# Editing a nanobody against a peptide ABC transporter substrate-binding protein

Target, from a Gammaproteobacteria bacterium (possibly one domain of the protein): MVVIKKSDWIKFKAVKKQALEKFCTNALAEFEATIHDESLSKHERYLKLYSSVQETDKKLGQIFNGLSRSRASWQMMMIRAEGLVEDEALEEMSEAFREQSTQIRWEDN

Starting nanobody, numbered sequentially along the chain: QVQLQESGGGLVQAGGSLRLSCAASGSAIKNGVMTWYRQAPGKQREWVATMFFDGRLKYASSVEGRFTLSRDNAKNTVYLQMNSLKPEDTAVYYCNLKRDGKSYWGQGTQVTVSS

This is the structural model for those sequences.
Amino acid sequence: MVVIKKSDWIKFKAVKKQALEKFCTNALAEFEATIHDESLSKHERYLKLYSSVQETDKKLGQIFNGLSRSRASWQMMMIRAEGLVEDEALEEMSEAFREQSTQIRWEDN
Amino acid sequence: QVQLQESGGGLVQAGGSLRLSCAASGSAIKNGVMTWYRQAPGKQREWVATMFFDGRLKYASSVEGRFTLSRDNAKNTVYLQMNSLKPEDTAVYYCNLKRDGKSYWGQGTQVTVSS
């Protein structure tokens, strides 16, 4: 496996920052859906919101914790699997880095 | 500037179908989170369905199995296919796009389901 180039590392840091904002946008949209779910009582919405925040925070940690060159391809793989990077940004990365960060799309074990 | 336009509403008998469209200009829908809401007169705004960045689809339990989200990237449009319509589905339907820290709303389209 090729060590990440400095130019790819700089671009990866920008992609990771943008991906975190997209992750949070998804999370906040899910929380808003819960708040407005008229099929649930107010108490049920409260409880679901609490658990949803805890679950999304755990996943946020799994994808985004740590910033090192040794983690970059693995984190990019996770970011790509979650659909959090646009094709245009991915195409600005080197071919080597794109190949190193290729992901199996199915995460259900 | 992002603009959203809903269409496809109308009057339909119970058991019938409609397809709502939400066409966007100024921003690609695939780059945001698209949500359908509805609001009947005198009632709170109700969440209906969401299409997330990752392609996940979620539906309110009241519409799950009857309503289907889809997207046409070439037309920059999200669709809400509504089958087996009930009088309880009567409302103004709004699409919402969240992108780049901002939230955009359409003007709404009326859906009326008669018994």
């Amino acid at each position: 496996m090729v060590v990440i180039k400095k130019s790819d590392w700089i671009k990866f840091k920008a992609v990771k920052k943008q991906a975190l904002e997209k992750f949070c946008t998804n999370a906040l949209a899910e929380f808003e859906a819960t708040i407005h779910d008229e099929s649930l009582s107010k108490h049920e919405r409260y409880l679901k919101l609490y658990s949803s925040v805890q679950e999304t925070d755990k996943k946020l940690g799994q994808i985004f914790n740590g910033l090192s060159r040794s983690r970059a391809s693995w984190q990019m793989m996770m970011i790509r699997a979650e659909g959090l990077v646009e094709d245009e940004a991915l195409e600005e990365m080197s071919e080597a880095f794109r190949e190193q960060s290729t992901q199996i799309r199915w995460e259900d074990n | 500037q992002v603009q959203l336009q809903e269409s496809g509403g109308g009057l339909v008998q119970a058991g019938g179908s409609l397809r709502l469209s939400c066409a966007a200009s100024g921003s690609a829908i695939k780059n945001g989170v698209m949500t359908w809401y509805r609001q009947a007169p005198g009632k709170q705004r109700e969440w209906v369905a969401t299409m997330f960045f990752d392609g996940r689809l979620k539906y309110a339990s009241s519409v799950e199995g009857r309503f289907t989200l889809s997207r046409d990237n070439a037309k920059n449009t999200v669709y809400l296919q509504m089958n087996s319509l009930k009088p309880e589905d009567t409302a103004v339907y709004y699409c919402n796009l969240k992108r780049d820290g901002k939230s955009y709303w359409g003007q709404g389209t009326q859906v009326t389901v008669s018994s």

All structures and binding changes here are computed predictions, not experimental observations.

## Step 1: F53->Y/D100->P

Variant F53->Y/D100->P has a higher predicted affinity than the starting nanobody and becomes the working design. In CDR2, Y53 keeps the phenylalanine's contacts, lying against target K22, T25, N26 and L84 with a backbone hydrogen bond to N26. In CDR3, D100 has no lasting contact, whereas proline rests against target E21 and K22.

Removing a negative charge near that glutamate and stiffening the loop may both help, although neither edit is tested alone. Elsewhere, binder K30 gains a salt bridge to target D87, and binder R45 loses its hydrogen bond to target H36.

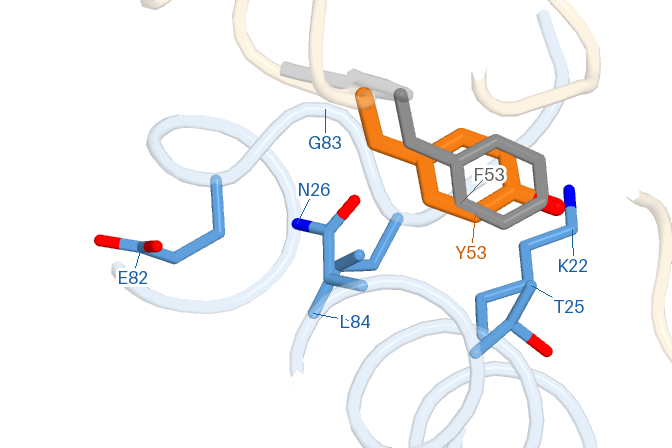
F53->Y beside target K22, T25, N26 and L84, with the old side chain in gray, the new in orange and target residues in blue. In every panel, a dashed line is a polar contact in that particular model; the text counts only contacts that most of the models share.

## Step 2: K30->R/T50->I/K98->R/P100->E

For the binder carrying these edits, predicted association is disfavored relative to the working design. R30 in CDR1 trades target D87 for E88, R98 in CDR3 preserves the salt bridge to target E32, and I50 in CDR2, like threonine, only grazes the target.

E100 gives up proline's contact with target E21 and K22, a plausible cost. Binder V33 also loses target A29, and framework W47 loses a backbone hydrogen bond to target H36.

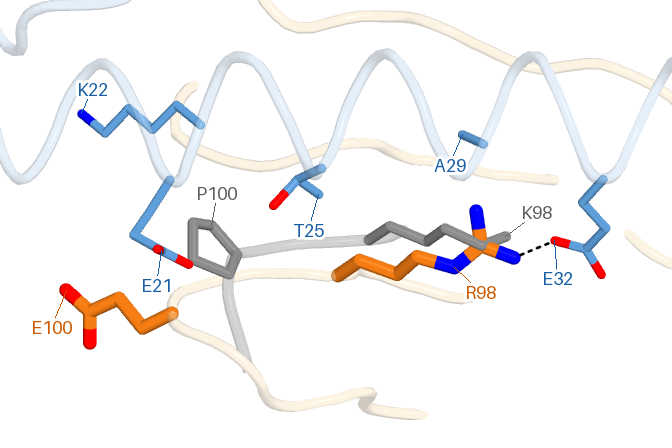
K98->R and P100->E near target E21, K22 and E32.

## Step 3: Y53->K/R56->S/K58->R/R99->Y

This variant is expected to bind far less tightly than the working design, and it has no reliable modelled placement. Lysine replaces the ring lying against target K22 and L84, and might be repelled by K22. The other edits alter the binder's K58 salt bridge to target E30 and the light contacts of its R56 and R99.

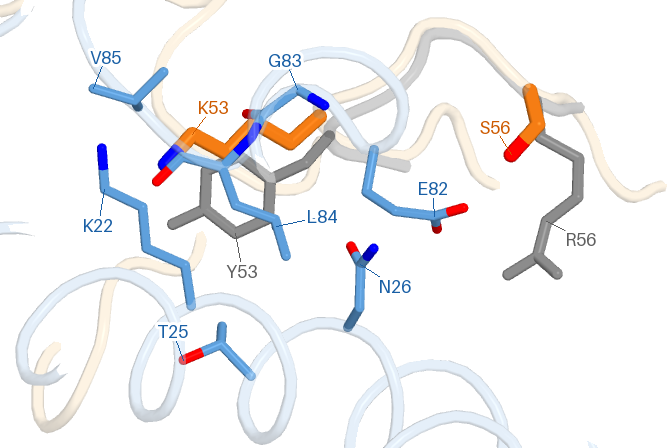
Y53->K and R56->S laid onto the earlier design's pose, with target K22, N26 and L84.

## Step 4: T50->F

Variant T50->F has a higher predicted affinity and becomes the working design. Threonine only brushes target A33, while phenylalanine covers both A29 and A33. These small alanines leave an exposed nonpolar patch on the helix, which the ring probably fills better than threonine or the isoleucine of step 2.

The neighbors adjust too. Binder K58 now touches target A33, and binder W47 gains a hydrogen bond to the A33 backbone while losing its backbone bond to H36 and its contact with D37.

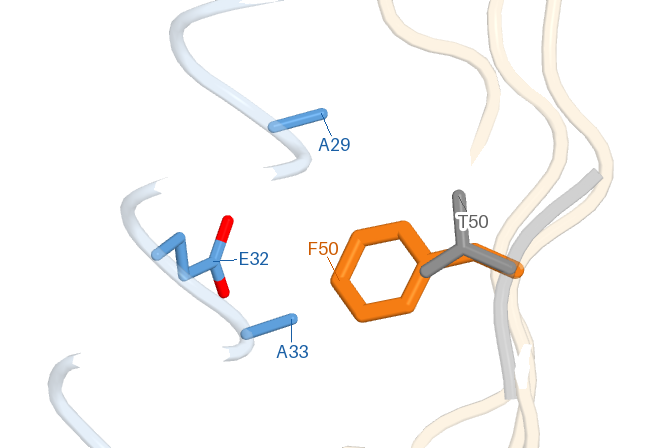
T50->F with target A29, E32 and A33.

## Step 5: F52->Y/D54->N/R99->H/P100->I

For this binder, predicted association is less favorable than for the working design. In CDR2, F52 lies across target N26, A29 and E30; tyrosine hydrogen-bonds to E30 but no longer covers A29. N54 removes a negative charge beside target E82 and bonds to its backbone, while I100 keeps proline's contacts.

H99 drops the salt bridge that arginine makes to target E86 in the working design. Binder K30 and R56 also lose their bridges to target D87 and E30, and these losses may outweigh the new hydrogen bonds.

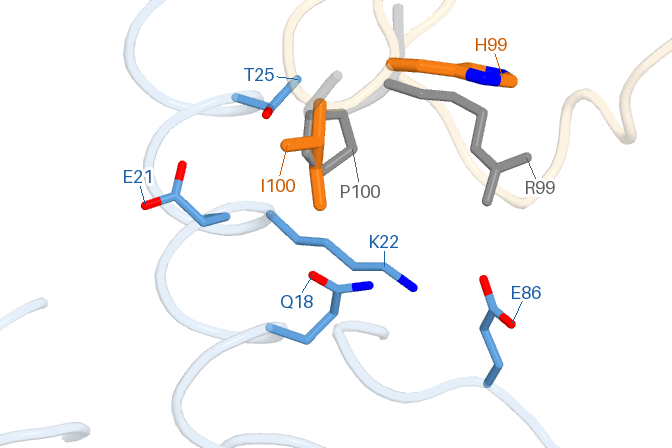
P100->I and R99->H with target E21, K22, T25 and E86.

## Step 6: K30->D/N31->H/F52->K/Y53->S

The variant is predicted to bind much more weakly than the working design, with no dependable docked structure. The rings at binder positions 52 and 53 both disappear, probably uncovering the helix around target N26. In CDR1, D30 puts a negative charge where lysine paired with target D87, and H31 changes a contact with target E86.

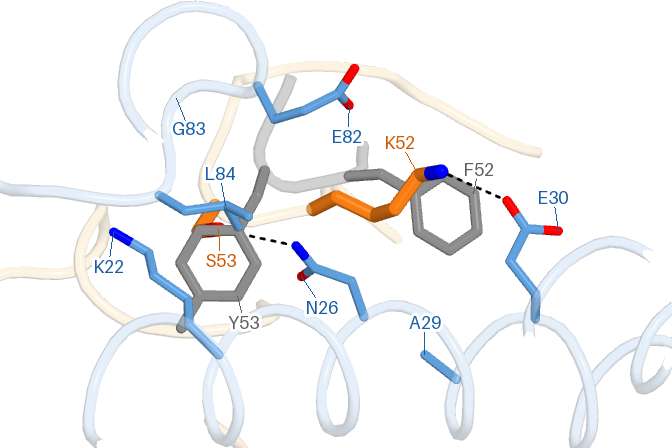
Y53->S and F52->K with target K22, N26, A29 and E30.

## Step 7: N31->G/F52->N/R56->Y/R99->P

Predicted affinity falls far below that of the working design, and the binder's position becomes uncertain. The edits remove the side chain touching target E86, the ring over target A29, and the arginine bridges to target E30 and E86. Losing nonpolar cover and charge pairing together could explain the result.

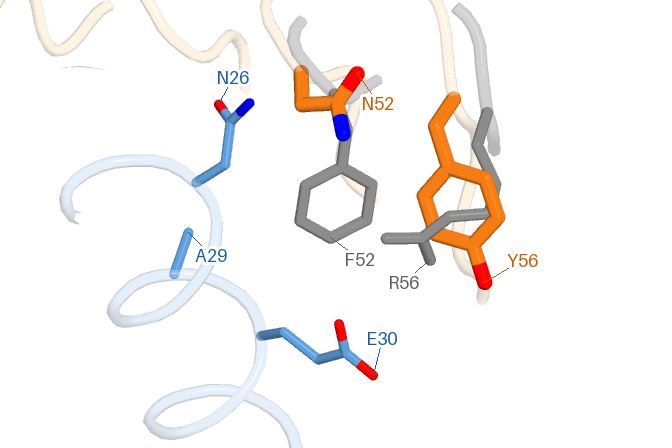
F52->N and R56->Y with target N26, A29 and E30.

## Step 8: Y53->W/D54->A

Association is strongly disfavored in the prediction, which yields no trustworthy complex. Binder Y53 sits between the target's helical K22, T25 and N26 and its loop residue L84, a space that tryptophan may overfill. Alanine removes a like charge beside target E82 but may also disturb the CDR2 turn, so the cause remains open.

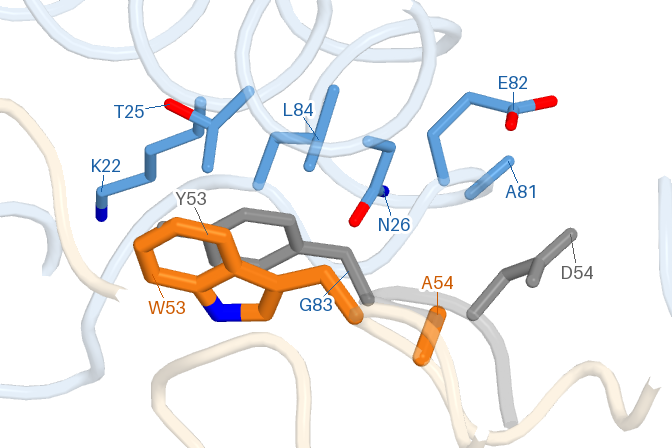
Y53->W and D54->A with target K22, N26, E82 and L84.

## Step 9: N31->Y/V33->R/F50->N/R56->Y

This variant is expected to bind far less tightly than the working design and cannot be placed with confidence. In CDR1, V33 fits against target T25, N26 and A29, where a long, charged arginine probably lacks room. N50 gives up the ring over the target's alanines, Y56 cannot form a salt bridge to target E30, and Y31 adds bulk by target E86.

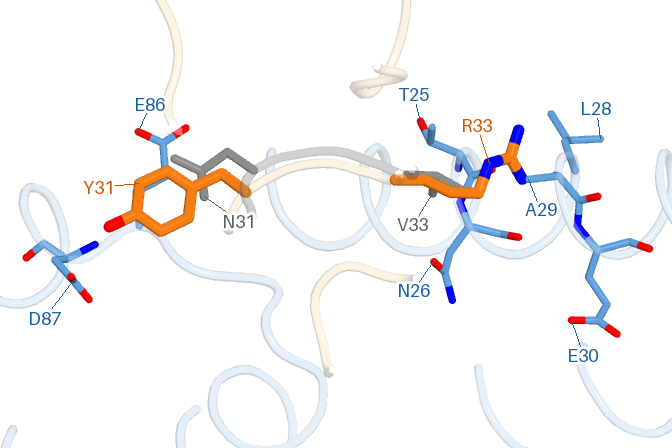
N31->Y and V33->R laid onto the earlier design's pose, with target T25, N26, A29 and E86.

## Step 10: K98->S/P100->E

Variant K98->S/P100->E has a much lower predicted affinity than the working design and no well-defined binding mode. Serine removes the positive charge paired with target E32, and glutamate replaces the proline beside target E21 and K22. A more negative CDR3 is probably a poor match for this glutamate-rich helix.

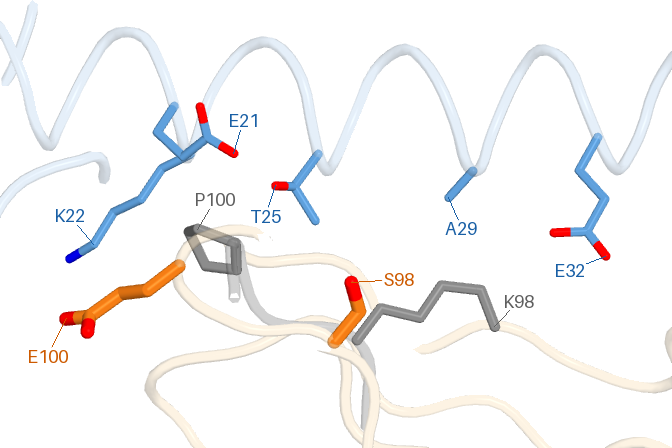
P100->E and K98->S with target E21, K22 and E32.

## Step 11: N31->Y/F52->Y/Y53->E/R56->A

For this binder, modelled association is far less favorable than for the working design, and no reliable arrangement emerges. E53 substitutes an acid for the ring near target L84 and E82, while A56 removes a bridge to target E30. Y52 permits docking in step 5, so it is unlikely to be the sole cause; the effect of Y31 is unresolved.

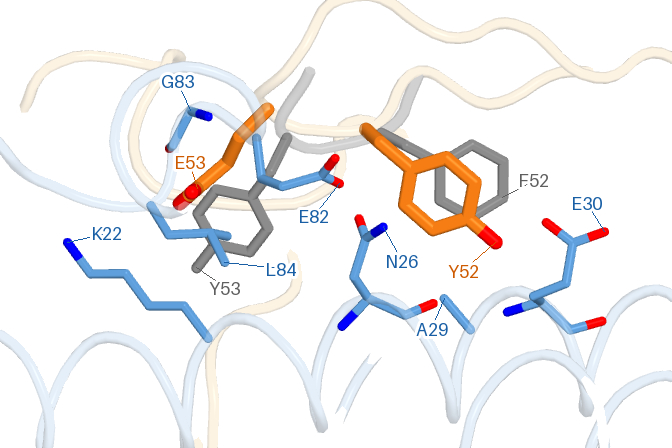
Y53->E and F52->Y laid onto the earlier design's pose, with target K22, N26, E30 and L84.

## Step 12: K98->A

Taken alone, K98->A is predicted to weaken binding relative to the working design. Lysine forms a salt bridge with target E32, whereas alanine merely skims target T25. This single edit shows that the lysine contributes, most likely through its charge. The drop is smaller than in step 10, suggesting an additional cost there from E100 or from serine itself.

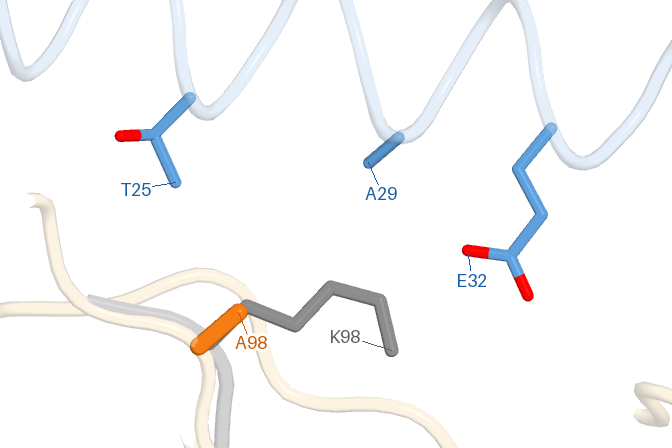
K98->A with target T25, A29 and E32.

## Step 13: K30->S/V33->P/D54->A/R99->Y

Predicted affinity is far lower than the working design's, with no credible placement on the target. S30 and Y99 remove the charges paired with target D87 and E86. Proline may distort the backbone where binder V33 meets the target helix, and A54 again shortens the side chain beside target E82.

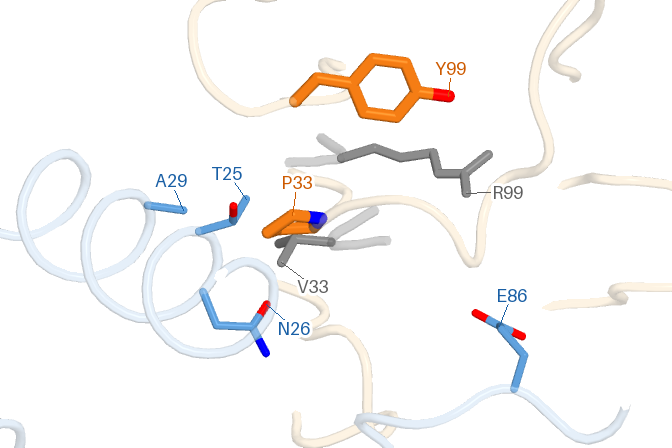
V33->P and R99->Y with target T25, N26, A29 and E86.

## Step 14: K30->N/V33->S/F52->G/R56->N

Association is predicted to be strongly disfavored relative to the working design, and the docking is again uncertain. S33 and G52 strip nonpolar surface from the patch around target N26 and A29, probably leaving a gap. The new asparagines cannot replace the salt bridges to target D87 and E30.

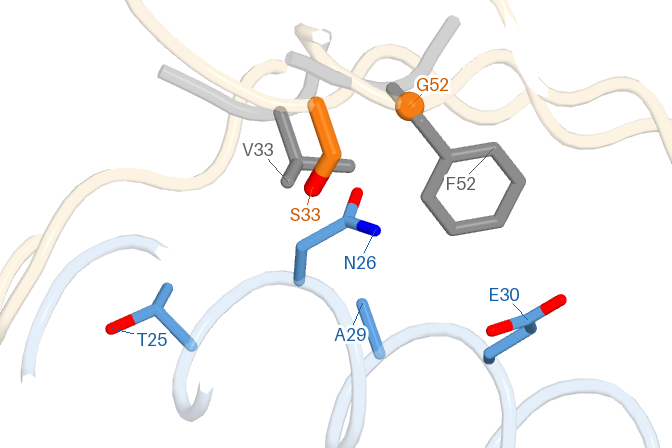
V33->S and F52->G with target T25, N26, A29 and E30.

## Step 15: K30->H/D54->N/G101->D/K102->G

This variant is expected to bind more tightly and becomes the working design. H30 exchanges the salt bridge to target D87 for a hydrogen bond to target E86, and binder R99 loses its own bridge to E86. N54 stays against target E82 without aspartate's like charge. CDR3 positions 101 and 102 make no lasting contact before or after.

Relief of repulsion is a plausible benefit, but N54 also appears in the less favorable variant of step 5, so it does not guarantee a gain.

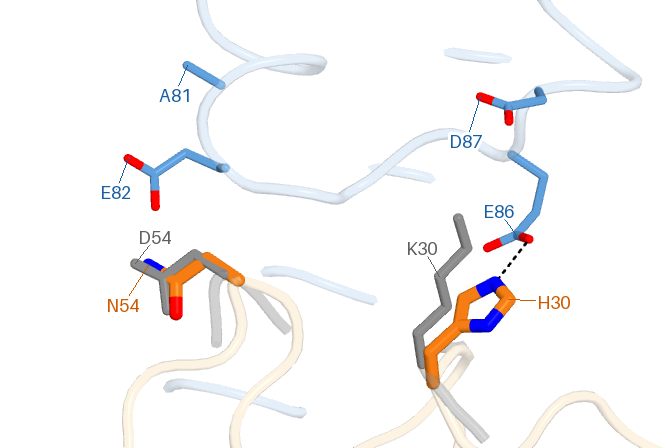
D54->N and K30->H with target E82, E86 and D87.

## Step 16: F50->Y/R99->F

Variant F50->Y/R99->F has a far lower predicted affinity than the working design. Y50 still covers target A29 and A33 and adds a hydrogen bond to target E32. F99, like arginine, only grazes target T25.

In CDR1, H30 loses its hydrogen bond to target E86, N31 switches its bond from target K22 to E86, and V33 loses target A29. The added hydroxyl or the lost positive charge may unsettle the fit, but the contacts do not fully explain so large a drop.

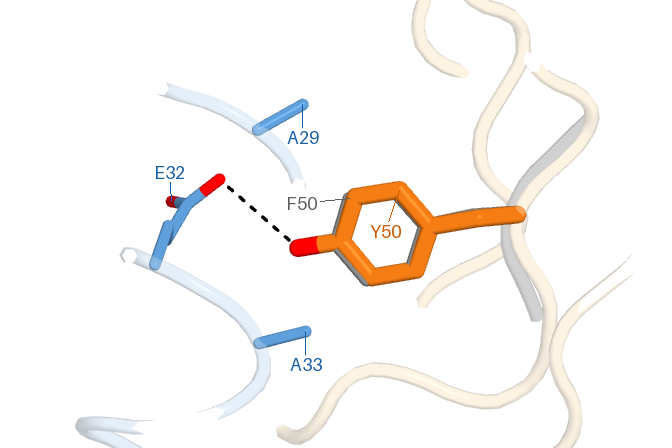
F50->Y with target A29, E32 and A33.

## Step 17: Y53->L/R56->Y

For this binder, predicted association is far less favorable than for the working design, and the nanobody shifts on the target. L53 retains none of tyrosine's steady contacts. Y56 gives up the bridge to target E30 and lies against target Q62, I63, M78 and E82, hydrogen-bonding to the last.

Binder H30, N31 and W47 lose hydrogen bonds to target E86, K22 and A33, respectively. The new contacts apparently cannot make up for the displaced interface.

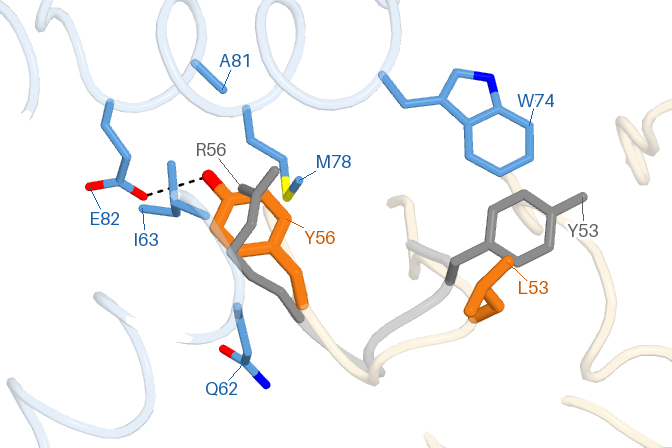
Y53->L and R56->Y, with the old binder laid onto the new pose beside target Q62, I63, M78 and E82.

## What the target asks of a binder

The best design carries the edits of steps 1, 4 and 15. It is predicted to bind far better than the starting nanobody, with a confidently modelled interface.

Final sequence: QVQLQESGGGLVQAGGSLRLSCAASGSAIHNGVMTWYRQAPGKQREWVAFMFYNGRLKYASSVEGRFTLSRDNAKNTVYLQMNSLKPEDTAVYYCNLKRPDGSYWGQGTQVTVSS

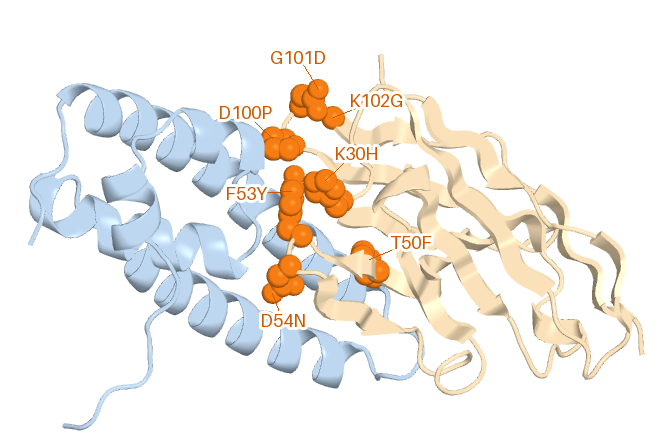
The final complex, with the target in pale blue, the binder in pale orange and side chains that differ from the start as orange spheres.

The predictions favor nonpolar cover over the target's helical stretch from E21 to H36. Binder F50 on target A29 and A33 is the only gain traced to a single edit. Beside it, the favored binder has a compact V33, F52 over target N26 and A29, and phenylalanine or tyrosine at 53 reaching target L84. Its P100 rests on target E21 and K22, while framework Y37 and W47 hydrogen-bond to target E32, A33 and H36.

Around this core, the predictions favor positive side chains facing acids: binder K98 against target E32, supported by a single edit, and binder R56 and K58 against target E30. Neutral polar residues, binder H30, N31 and N54, suit target E86 and E82 in the best design.

The predictions disfavor removing the charge at binder position 98. On the weaker evidence of combined edits, they also disfavor losing the rings at 50, 52 or 53, enlarging 53 to tryptophan, replacing V33 or R56, and placing an acid at 100. Variants that add a hydroxyl at 50 or 52 gain a hydrogen bond yet fare worse, so a new contact must be weighed against what it displaces.